Side-chain swaps in a nanobody against a GNAT acetyltransferase

The target is a GNAT family acetyltransferase from Bacillales.

Target sequence: MEFEFTKLEDEEFAFRNMKDDEVLAEISWTMLGDVMAVEHTFVSPTLRGQGVAKKLLDRAADYAREHDYKMEPICSYVVTAFERYDEYKDIKA

Starting nanobody, numbered sequentially along the chain: QVQLVETGGGLVQAGGSLRLSCAASGRTFSDLIIAWFRQAPGTEREFVALILNTGFIYYADSVKGRFVISRDNDKNMAYLQMNSLKSEDTAIYYCGAVGPSEVIRVLSPRSYKYWGQGTQVTVSS

In silico complex, binder last:
């Protein structure tokens, strides 16, 4: 599954999976200096059961590592994932 | 559901200090993201500082090193200590709040659901 990097507004960015102009999956954040404040995670019901939320988070985490950013979780999915998985400790703000 | 009241504004000479307070009532304060915005005549509201419900703090470049945001969850208060004030800091200062499940663009005033009426800060030269 591929995610498109998109600039949404000043300082806000997302990774998205799209079909016919419809957003099927998204993780979005606002840049606070060198910190990604992760505000929103969405997965369409049509994509449930495929681990898409984890795939979105992993793509955002790789992006953070590529740019030497840290991530501050705001949305509940990322808060829970950072508590559950050890693999994000290197990028936790 | 949440009411916010700003206090502490006034007239101060350049180089001086003021401390703004934001008192919250209603919903549990500790759940909220709190931000300060300011508005000078003829301009839009400008981001000043935020403090997340987790305690993470971020400042606009124009105030970094001079302003300090803090919160006291036991008293349902947020504060903005403003030091080394300049004439360009003259504005109405607003306290805004939003829950973390409701925020999308944390730097945008449009993301904030609850606002006080503002407090005037005037910095004379």

All structures and outcomes here are computed predictions, and none has been measured.

Problem: The binder's Ile104, in CDR3, only grazes the target's Glu12 and Glu39. True or false: Ile104Lys is predicted to cost the binder some of its binding.

Solution: False; predicted binding is retained. Lysine brushes the same glutamates and target His40 but forms no salt bridge, so its charge apparently goes unused. The starting design remains the running best.

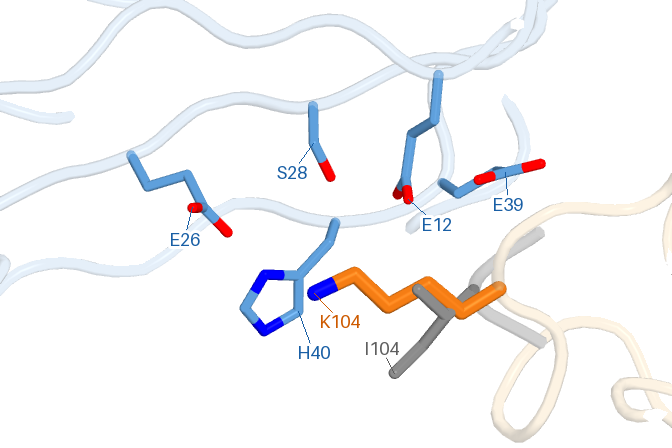
Ile104Lys near target Glu12, Glu39 and His40, with the old side chain gray, the new one orange and target residues blue. Throughout, dashed lines are the polar contacts of just the one model drawn; the text goes by what most predictions agree on, which may be fewer bonds.

Problem: The binder's Tyr58, in CDR2, lies against target Leu32 and Gly33 and hydrogen-bonds to the Gly33 backbone. Does Tyr58Gln make a better binder in the model?

Solution: No, a far worse one. Glutamine touches Leu32 and hydrogen-bonds to its backbone, but loses Gly33. A flexible amide seems a poor substitute for a flat ring here, and tyrosine stays.

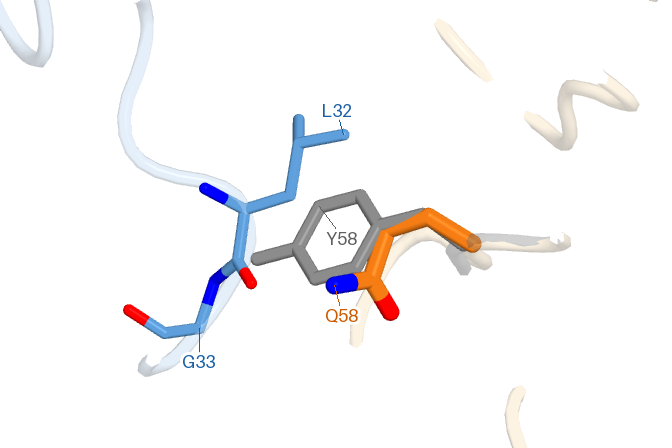
Tyr58Gln beside target Leu32 and Gly33.

Problem: Starting again from the Tyr58 that covers target Leu32 and Gly33, how would you describe the predicted impact of Tyr58His on binding?

Solution: Negligible, most likely. Histidine rests on Leu32 alone, which suggests that an aromatic ring matters more than the hydrogen bond to Gly33. The running best is unchanged.

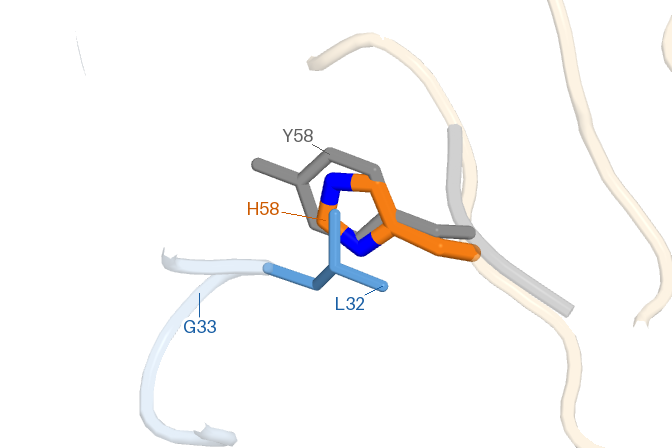
Tyr58His beside target Leu32 and Gly33.

Problem: The binder's Leu52, in CDR2, sits against target Glu72 and Ile74. Claim: the Leu52Phe mutant and the running best are predicted to bind about equally. True or false?

Solution: False; the mutant is predicted to bind worse. Phenylalanine keeps those contacts and adds target Leu32 and Ala37. Extra contact need not mean a better fit, and the ring may crowd this spot. Leucine stays.

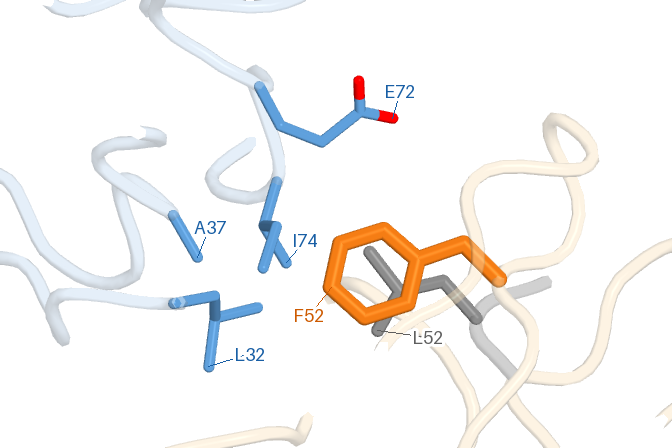
Leu52Phe among target Leu32, Ala37, Glu72 and Ile74.

Problem: The binder's Pro100, in CDR3, makes only glancing contact with target Ile74. True or false: Pro100Phe would weaken predicted binding.

Solution: False; binding holds in the model. Phenylalanine and the binder's Val103 both settle against Ile74, while the binder's Arg105 loses its salt bridge to target Glu9. These changes may cancel, and the swap is not kept.

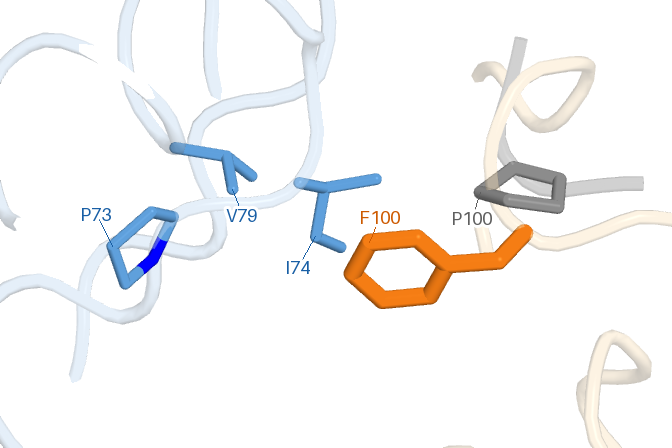
Pro100Phe near target Pro73, Ile74 and Val79.

Problem: The binder's Tyr58 spans target Leu32 and Gly33. Is Tyr58Ala expected to make this a better binder?

Solution: No, a worse one. Alanine touches only Leu32, and a new hydrogen bond from the binder's Arg105 to the backbone of target Asp10 does not make up the difference. A methyl group probably covers too little surface, so tyrosine stays.

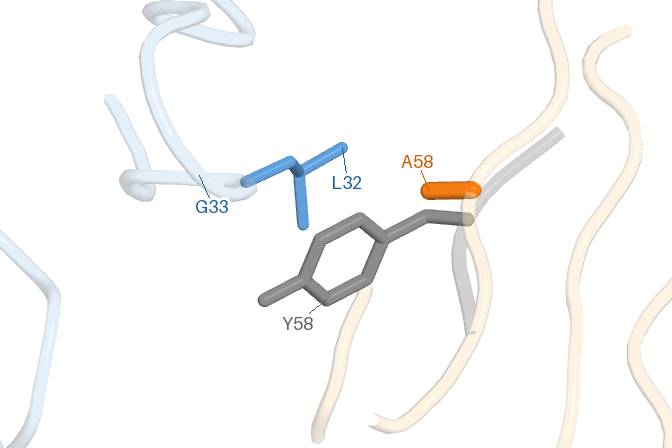
Tyr58Ala beside target Leu32 and Gly33.

Problem: The binder's Val106, in CDR3, nestles against target Thr30 and Leu32, and its backbone hydrogen-bonds to target Glu39. What impact is Val106Ile predicted to have on binding?

Solution: Positive, most likely. The contacts are the same, so they do not explain the gain. Isoleucine keeps valine's branched shape and adds a carbon, perhaps fitting this strand surface more snugly. This mutant becomes the running best.

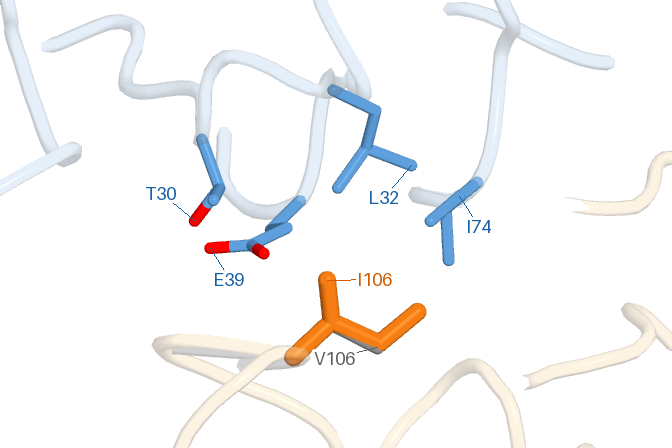
Val106Ile among target Thr30, Leu32, Glu39 and Ile74.

Problem: With Ile106 in place, the binder's Tyr58 still lies on target Leu32 and Gly33, though without the hydrogen bond. Claim: the Tyr58His mutant and the running best have about equal predicted binding. True or false?

Solution: True, about equal. Histidine again touches only Leu32, supporting the idea that a smaller ring can do this job. Tyrosine is retained.

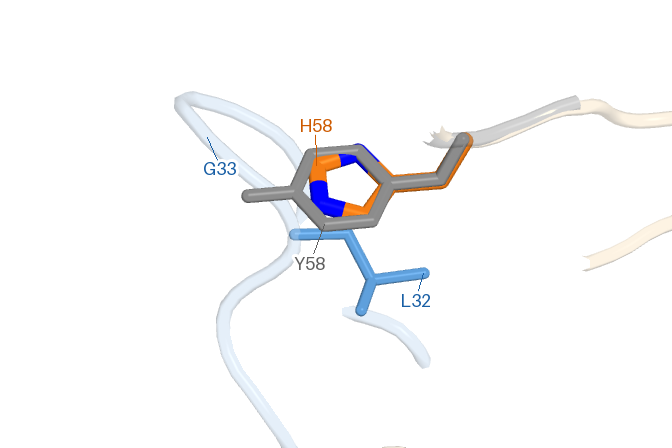
Tyr58His beside target Leu32 and Gly33.

Problem: The binder's Thr54, in CDR2, hydrogen-bonds to target Glu72. True or false: Thr54Ser would lose the binder some of its modelled binding.

Solution: False; it gains binding in the model. Serine keeps the same hydrogen bond, so the contacts offer no explanation. Shedding the methyl group may let the hydroxyl meet the carboxylate more comfortably. Ser54 joins Ile106 in the running best.

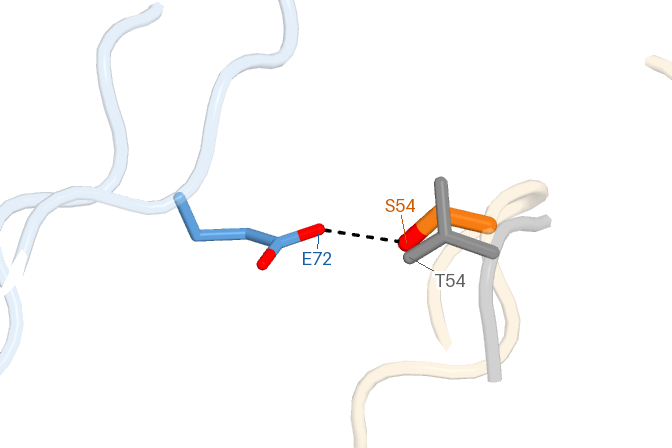
Thr54Ser beside target Glu72.

Problem: The binder's Ile33, in CDR1, just brushes target Ile74. Does Ile33Asn give a better predicted binder?

Solution: No, a worse one. Asparagine brushes Ile74 too, but the binder's Tyr58 comes off target Gly33, and its Arg105 loses a backbone hydrogen bond to target Glu39. The hydrophobic isoleucine may help position the neighboring loops, and it stays.

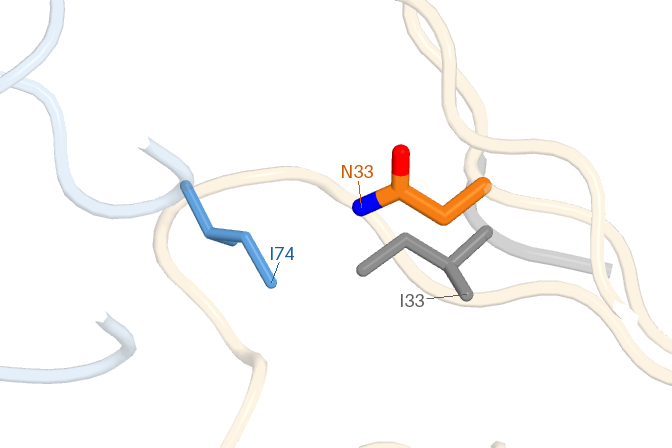
Ile33Asn near target Ile74.

Problem: In the running best, the binder's Pro100 lightly touches target Glu39 and Ile74. How would you describe the computed effect of Pro100Leu on binding?

Solution: Negative, most likely. Leucine has only a faint contact with Ile74. It may give up proline's stiffening of the loop without the compensating packing that phenylalanine found in an earlier background. Proline stays.

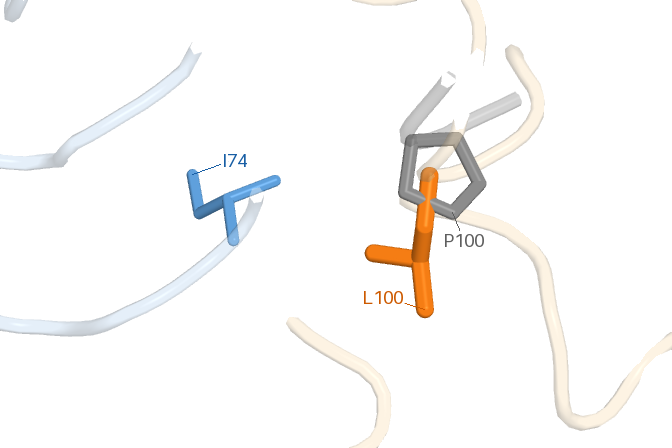
Pro100Leu near target Ile74.

Problem: The binder's Ser54 donates a hydrogen bond to target Glu72. Claim: the Ser54Tyr mutant and the running best bind about equally in the model. True or false?

Solution: False; the mutant is expected to bind worse. Tyrosine finds no lasting contact with the target. Its hydroxyl, at the far end of a bulky ring, probably cannot sit where those of serine and threonine do. Serine stays.

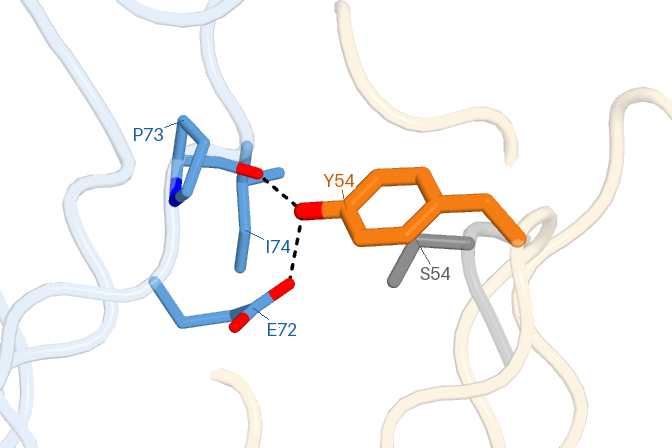
Ser54Tyr near target Glu72, Pro73 and Ile74.

Problem: The binder's Arg110, in CDR3, forms a salt bridge with target Glu9 in the running best. True or false: Arg110Pro would reduce predicted binding.

Solution: False; predicted binding is preserved, although proline makes no stable contact with the target. The salt bridge seems to be worth little, as is common for ion pairs exposed to water. The swap is not carried forward.

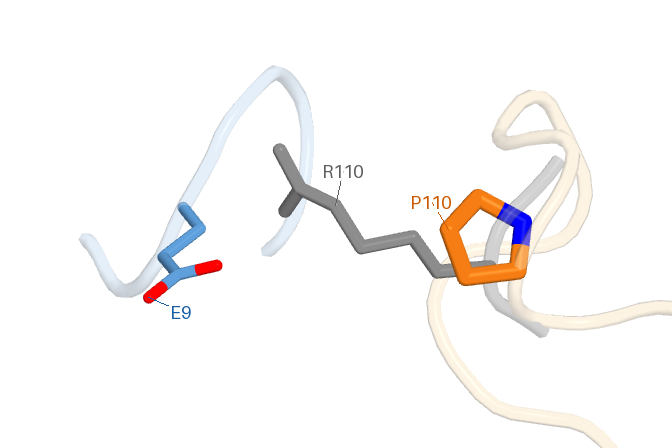
Arg110Pro near target Glu9.

Problem: The binder's Tyr58 now rests on target Leu32 and Gly33, hydrogen bond to the Gly33 backbone included. Does the model make Tyr58Asp a better binder?

Solution: No, a far worse one. Aspartate touches only Leu32, and the binder's Arg105 loses its backbone hydrogen bond to target Glu39. The likely problem is losing the ring while placing a charge against leucine on an already acidic target. Tyrosine stays.

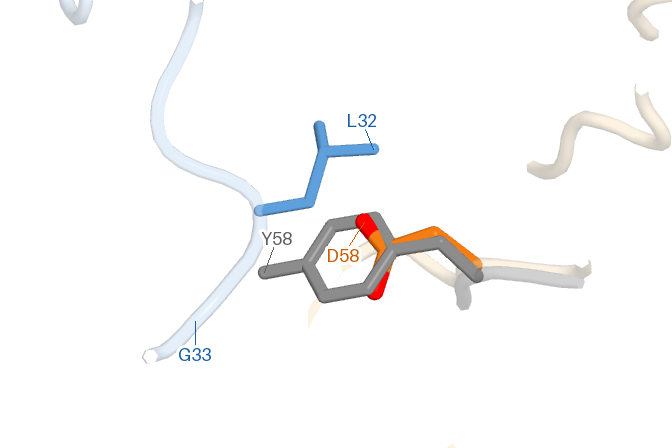
Tyr58Asp beside target Leu32 and Gly33.

Problem: The binder's Ile104 still only skims target Glu12 and Glu39. How would you describe the expected impact of Ile104Arg on binding?

Solution: Positive, most likely. Arginine forms salt bridges with target Glu12 and Glu26, hydrogen-bonds to Ser28 and lies against His40, despite the like charge of target Arg16 nearby. Lysine brought no gain in the starting design, so charge alone is probably not enough. Arginine's broad, flat guanidinium group can engage several partners at once. Arg104 enters the running best.

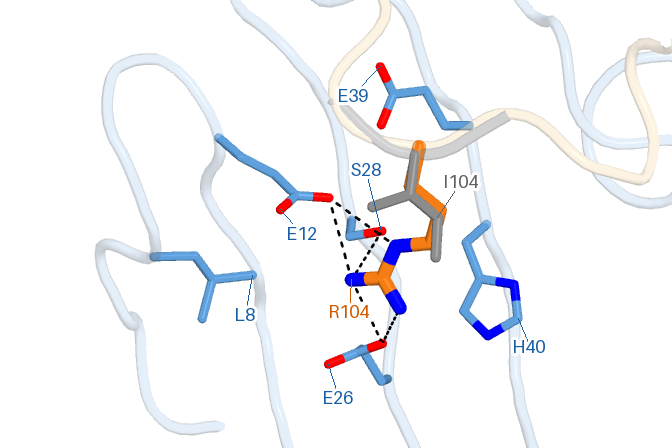
Ile104Arg among target Glu12, Glu26, Ser28, Glu39 and His40.

Problem: With Arg104 present, the binder's Arg110 has only a slight contact with target Glu9. Claim: the Arg110His mutant and the running best are expected to bind about equally. True or false?

Solution: True, about equally. Histidine makes no consistent target contact, while the binder's Arg105 gains a salt bridge to Glu9. As with proline, position 110 appears to contribute little, and the running best stands.

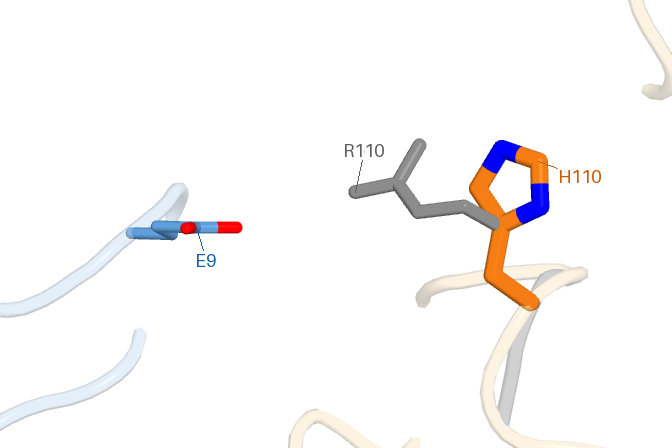
Arg110His near target Glu9.

The overall best design carries Thr54Ser, Ile104Arg and Val106Ile. It is predicted to bind far better than the starting design, and its interface is modelled with confidence.

Final sequence: QVQLVETGGGLVQAGGSLRLSCAASGRTFSDLIIAWFRQAPGTEREFVALILNSGFIYYADSVKGRFVISRDNDKNMAYLQMNSLKSEDTAIYYCGAVGPSEVRRILSPRSYKYWGQGTQVTVSS

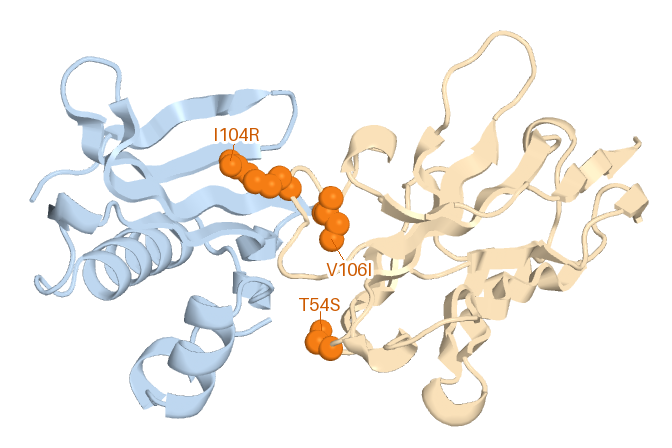
The final complex, with the target pale blue, the binder pale orange and the side chains that differ from the start as orange spheres.

The predictions favor a binder that covers the target's Thr30, Leu32 and Gly33 with hydrophobic and aromatic side chains. In CDR3, that means isoleucine over valine at 106, alongside Leu107, with the backbone of residues 105 and 106 hydrogen-bonding to target Glu39. In CDR2, it means a ring at 58, either tyrosine or histidine. Phe56 also lies on target Leu32 and Val35, though neither it nor Leu107 is varied here.

Around target Glu72 and Ile74, the predictions favor modest size: leucine at binder position 52 and a small hydroxyl at 54, preferably serine. The target's acidic patch at Glu12 and Glu26 is best met by arginine at 104, with Arg105 lying against Glu9 and Glu12, whereas position 110 tolerates losing its charge. The swaps to avoid, by these predictions, are glutamine or aspartate at 58 above all, followed by alanine there, bulky rings at 52 or 54, asparagine at 33 and leucine at 100.